# Substitutions in a minibinder against NusB

The binder covered a largely helical surface of NusB, a transcription antitermination protein from Bartonella henselae. Aliphatic and aromatic side chains formed a hydrophobic patch there, bordered by charged residues and loops.

Target sequence: MVDVEGKYSPRLANKRGAARLAAVQALYQMDIVGSGVMETAAEYEAYRLGKDIDGDQYLDADFQWFLAIITGVVKDQKQLDPMLNQQLSAEWSLSRLDSILRAILRAGLWELINRQDVPIAVVMSEYVDIAKAFFEGDEPKLVNAILDSMAKKIRLLK

Starting binder, 68 residues: PPRRYSPRAILEILFFLFFELGVSLSLETVRYLKERIRRARSPEEVIEAARPYYSERDIERVRRFLER

Computed backbone of the complex, before any changes:
């Protein structure tokens, strides 16, 4: 958790971690409700991130990091989804996965491709931890295996 | 008394709290709520665990969800 200046690095990691969790939540919402990405982003900016709302915990999330993930996933979904489907066995397809698991995989893969300044281990551990919170079966292991395989393909070749 | 909720029910309740109600929570708080639900012996214990993080309106929605 603390790799640089203890005080500054934990604060930045918390803001990005909060942004990742919020992005998974938002991607799930869009997948279920069908709302547009910019409408969803405006809702999160106005009412859900970085604000103290009645009964809600203040969440100091990096809004720009959140926005980049959700807009990036929506923009790139036609490329991301086939890549994810190629990693799934014949018994599994992305469309048949739980919507939360699908959101996790889309966000994680997008970050591996588009945030190559973030270490692979950090991206993988962050999204696996989200999966662990919401699943008790093999889902976190599946997330780890898929993201590990994708990281090798994306970041091994120069 | 014994634990009230099966592993599946724990996840369904947690899903409702985070994804259906859509509130802003840290992963630490999600984990805390998950453990409180796991240990709960009644719906009231879940409601009391959630109360600091949810509006009274949302708490009533939690109560109705738990009554199902």

The binder's first helix laid L11, L14, F15, F18 and F19 across a patch that included target L21, Y28, I100 and F134. A loop then led into the second helix, where binder L27 and V30 extended the packing and basic side chains met target D129 and E136.

All structures were modelled, and every effect on binding was judged from a computer's assessment of the predicted interface, without measurement. Each mutant was built on and compared with the baseline, the best design up to that point. Substitutions always refer to the binder.

## 1. S24P/V46I

S24P/V46I was predicted to be helpful. In the binder's loop, serine had hydrogen-bonded to the backbone of target R48 and touched target L59; proline instead rested against target Y44 and Y47. Its ring may have suited those aromatic neighbors while stiffening the loop. Binder position 46, in the third helix, made no lasting target contact, although an indirect contribution remained possible. Both substitutions entered the baseline.

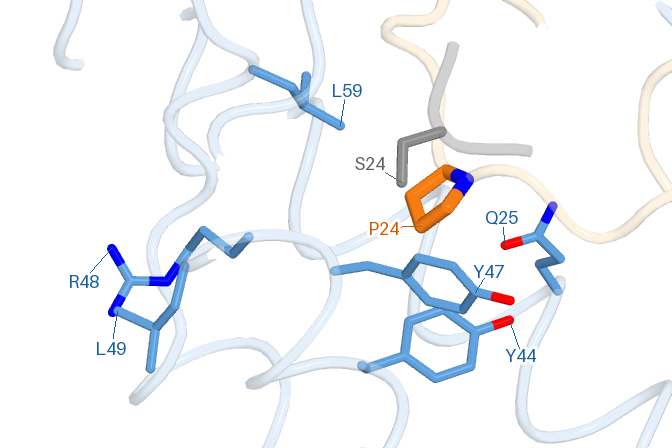
S24P near target Y44, Y47 and R48, with the old side chain gray, the new one orange and target residues blue. In every panel, a dashed line is a polar contact in that particular model; the text follows the consensus of the predictions, so the two can differ.

## 2. F15T/V30W

The calculation strongly disfavored F15T/V30W. Binder F15 had spanned target Y28 and I100, whereas the shorter threonine reached only Y28. Tryptophan kept valine's contact with target F134, but binder F19 lost its own. Reduced coverage, crowding or both could have been responsible.

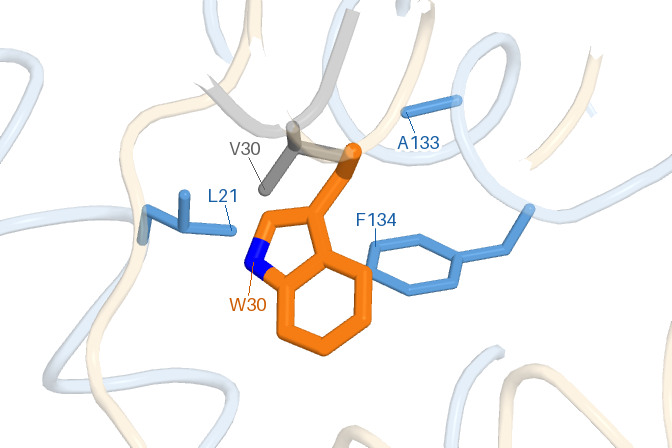
V30W beside target L21, A133 and F134.

## 3. F19M/T29L

F19M/T29L underperformed badly in silico. Methionine retained several of phenylalanine's partners but lost target I100. The binder shifted, and its F18 stopped packing against target L21 and Q25. Since binder position 29 had no persistent target contact, the likelier cause was replacing a broad, rigid ring with a flexible chain.

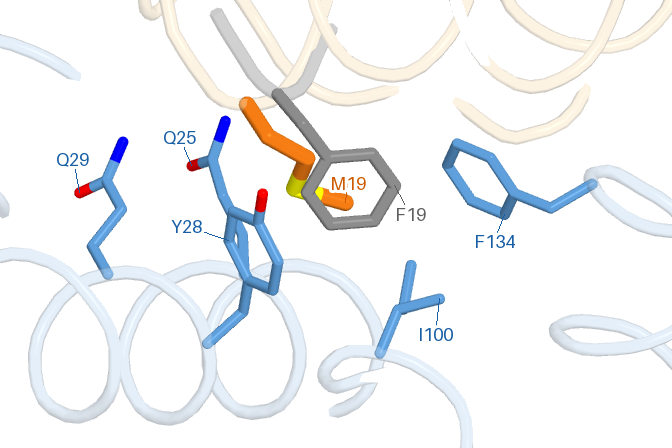
F19M among target Q25, Y28, I100 and F134.

## 4. F15M/E20D

F15M/E20D, both in the first helix, was predicted to be harmful. Methionine preserved contact with target Y28 and I100, and aspartate hydrogen-bonded to that tyrosine, which glutamate had only grazed. Meanwhile, binder P24 exchanged target Y44 and Y47 for R48. These contacts offered no clear explanation, and the added hydrogen bond did not ensure a better prediction.

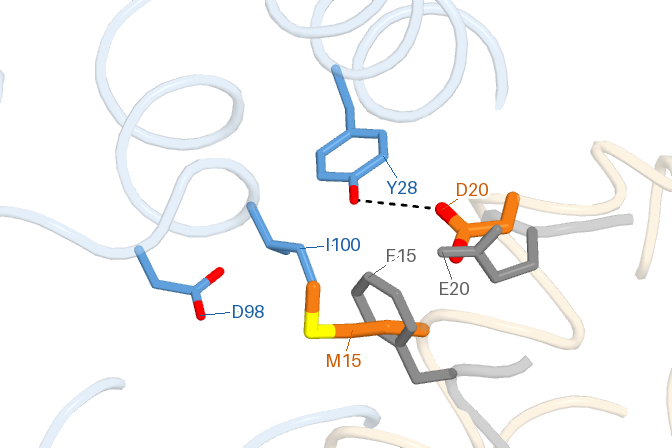
F15M and E20D near target Y28, D98 and I100.

## 5. L14W/T29N

L14W/T29N was heavily disfavored by the calculation. Binder L14 had leaned on target F134, while binder T29 had no regular partner. The mutant could not be placed reliably, so its contacts were unknown. The bulky indole may not have fitted where leucine had.

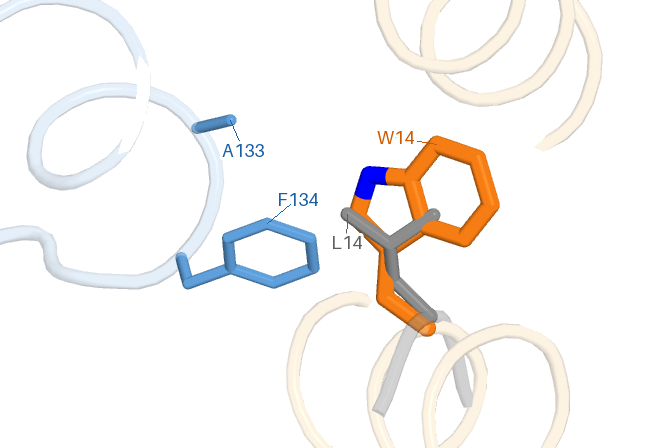
L14W, overlaid on the earlier design's pose, beside target A133 and F134.

## 6. V30I/K34R

V30I/K34R was predicted to be very harmful. Yet isoleucine kept target F134 and added target L21. Arginine preserved lysine's hydrogen bonds to the backbone of target K132 and A133 and gained a salt bridge with target E136. The contacts did not explain why these conservative changes in the second helix cost so much.

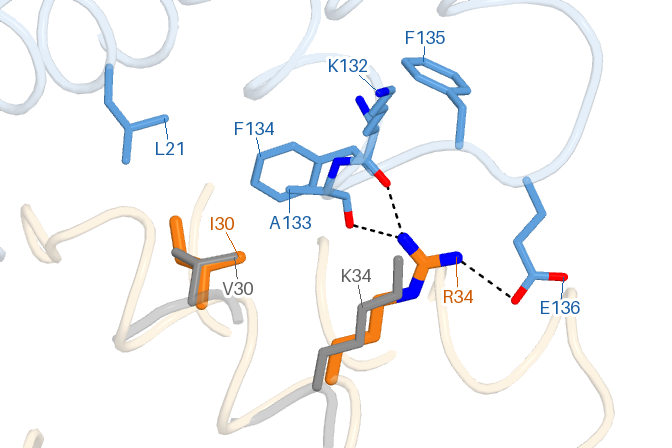
V30I and K34R facing target L21, K132, A133, F134 and E136.

## 7. P7R/F15R

P7R/F15R outperformed the baseline in silico. Binder R7 reached target E136, where proline had made no stable contact. Binder R15 kept phenylalanine's packing against target Y28 and I100 and added a salt bridge to target D98. Arginine plausibly suited this edge of the patch because its hydrocarbon stem could cover nonpolar surface while its tip met an acid.

The binder also shifted, restoring a backbone hydrogen bond from its G22 to target R48 but bringing its E12 near the like-charged target D98. Neither substitution was tested alone, and both were carried forward.

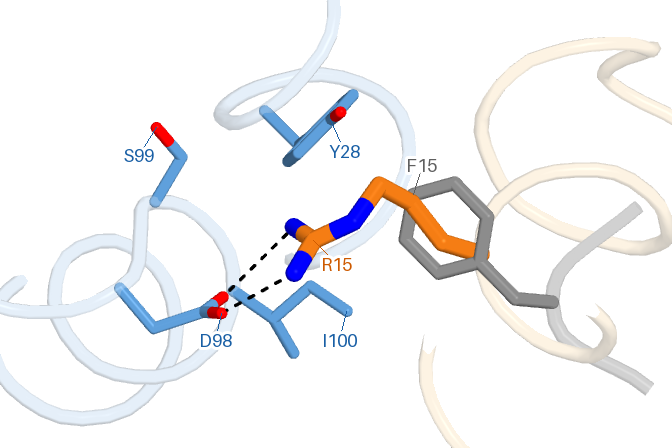
F15R with target Y28, D98, S99 and I100.

## 8. I10L/F18V

The calculation disfavored I10L/F18V against the new baseline. Valine retained target Q25 and F134 but fell short of target L21, which binder F18 had reached. Binder position 10 lost a marginal contact with target E136, and the pose moved. Valine's smaller size and lower helix propensity may both have mattered.

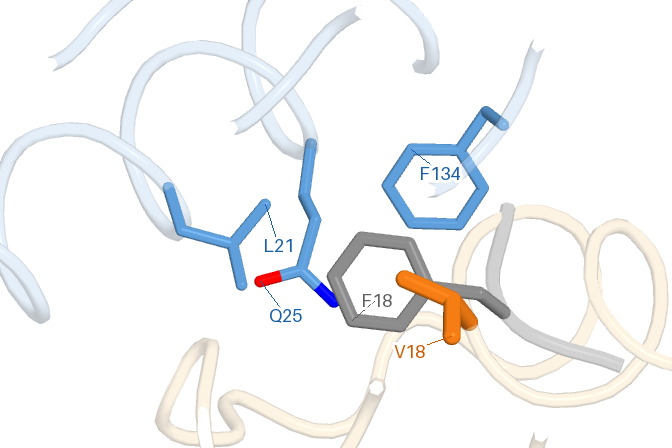
F18V against target L21, Q25 and F134.

## 9. R15L/S26M

R15L/S26M underperformed by a wide margin in silico. Leucine still covered target Y28 and I100 but could not pair with target D98. Binder R8 took up a salt bridge to that acid, and binder M26 gained packing against target Q57, Y58 and L59. These gains did not compensate, suggesting that the charge was especially useful at position 15, although methionine could have shared the blame.

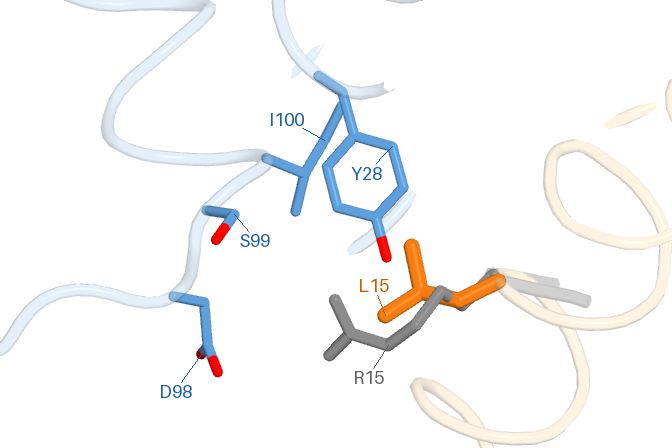
R15L beside target Y28, D98 and I100.

## 10. F18T/L27F

F18T/L27F was predicted to be severely harmful. Threonine, like valine before it, lost target L21. In the second helix, phenylalanine kept leucine's contacts with target L21 and I130 but lost D129 and A133. The pose changed, separating binder R15 from target D98. Shrinking one side chain while enlarging another apparently disturbed how the helices sat.

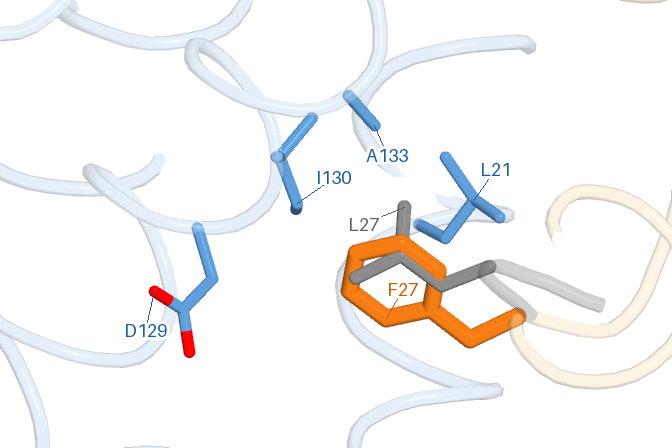
L27F among target L21, D129, I130 and A133.

## 11. I10V/F19G

I10V/F19G was strongly disfavored by the calculation. Binder F19 had touched target V24, Q25, Y28, I100 and F134, whereas glycine merely skimmed the surface. The binder moved, and its F18 picked up target V24 and Y28, as if filling the vacancy. Losing the ring probably mattered more than losing binder I10's faint contact with target E136.

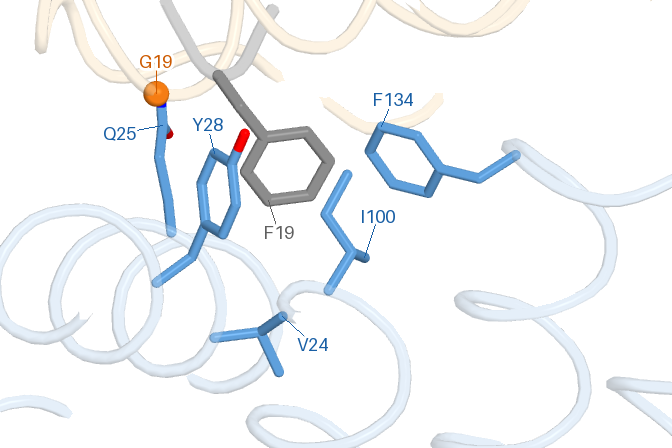
F19G opposite target V24, Q25, Y28, I100 and F134.

## 12. V30F/K34R

In silico, V30F/K34R greatly underperformed. Phenylalanine kept target F134 but lost A133. Arginine gave up lysine's hydrogen bonds to the backbone of target K132 and F135 and hardly engaged that stretch. Every enlargement of binder V30 had accompanied a large decline, suggesting limited room, though K34R was present in two of those mutants.

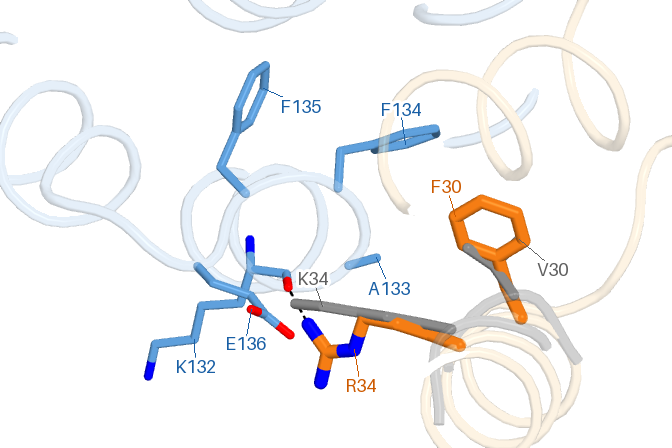
V30F and K34R along target K132 to E136.

## 13. P24K/R38W

P24K/R38W was predicted to be harmless but offered no clear gain, so the baseline stood. Lysine kept proline's contact with target Y58 and traded target R48 for Y44 and Y47. Tryptophan abandoned binder R38's salt bridge to target E136, but binder K34 formed one, which may have offset the loss.

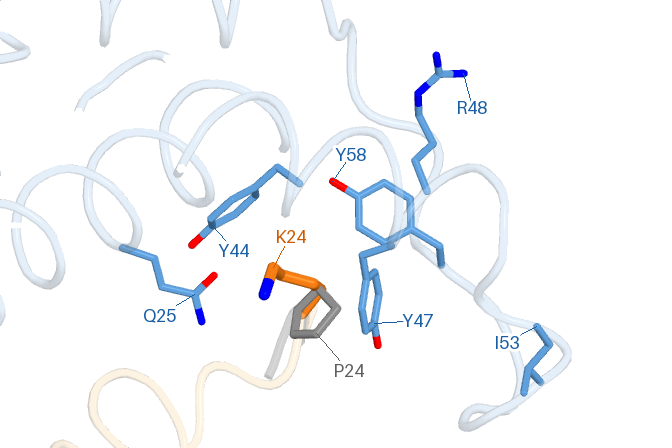
P24K near target Y44, Y47, R48 and Y58.

## 14. L14M/F19R

The calculation sharply disfavored L14M/F19R. Methionine maintained leucine's contact with target F134, but arginine lost the ring's packing against target V24, Q25, I100 and F134, and the binder shifted. Unlike position 15 at the rim, binder position 19 faced the hydrophobic center, where burying a charge was probably costly.

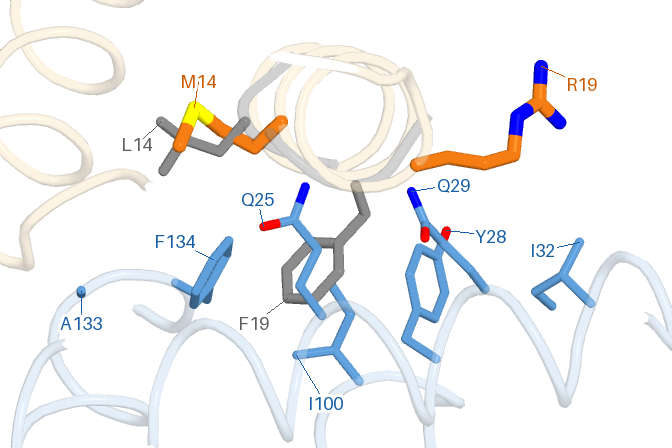
L14M and F19R with target Q25, Y28, I100 and F134.

## 15. E20M/S26F

E20M/S26F performed about as well as the baseline in silico and was not retained. Methionine, like glutamate, only brushed target Y28 and Q29. In the loop, phenylalanine settled against target L59, whereas serine had scarcely reached target L21. Extra hydrophobic surface at these peripheral positions seemed to add little.

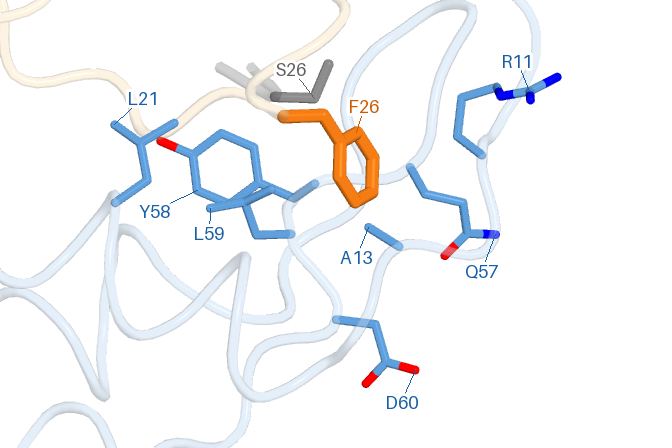
S26F near target L21, Y58 and L59.

## 16. L25N/K34I

L25N/K34I was predicted to be highly harmful. No dependable pose emerged, leaving only the old contacts to interpret. Binder L25 had made little contact, whereas binder K34 had hydrogen-bonded to the backbone of target K132 and F135. Isoleucine's side chain could not donate those bonds, although asparagine might also have unsettled the binder's loop.

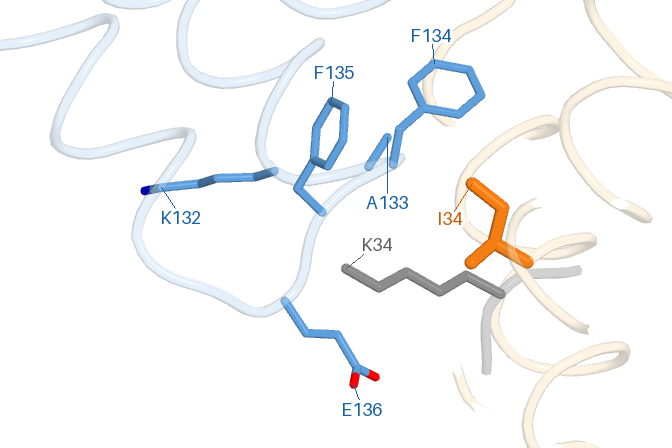
K34I beside target K132, A133, F135 and E136.

## The resulting design

Mutant 7, carrying P7R/F15R/S24P/V46I, was the best overall. It far outperformed the starting binder in silico, and its interface was predicted with confidence.

Final sequence: PPRRYSRRAILEILRFLFFELGVPLSLETVRYLKERIRRARSPEEIIEAARPYYSERDIERVRRFLER

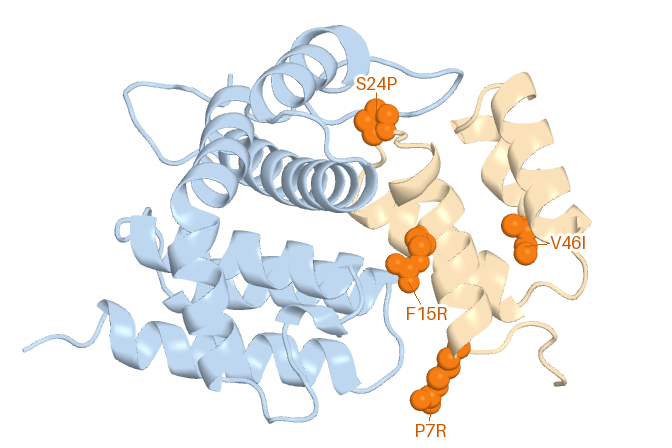
The final complex, with the target pale blue, the binder pale orange and side chains that differ from the start as orange spheres.

## What the predictions favored

Because substitutions came in pairs, preferences at single positions remained inferences. At the center, the predictions favored phenylalanines at binder positions 18 and 19, covering target L21, V24, Y28, I100 and F134. Around them, the preferred designs kept the moderately sized aliphatic residues L11, L14, L27 and V30.

At the rim, the calculation favored positive side chains: binder R15 reaching across target I100 to D98, binder R7 beside target E136, and binder K34 bonding to the target backbone. Proline at binder position 24 accompanied a gain, though lysine was also tolerated, and binder positions 20, 26 and 38 appeared permissive.

The changes to avoid in the binder, according to these predictions, were smaller, flexible or charged replacements for the central rings, added bulk at positions 14, 27 and 30, and the loss of R15 or K34.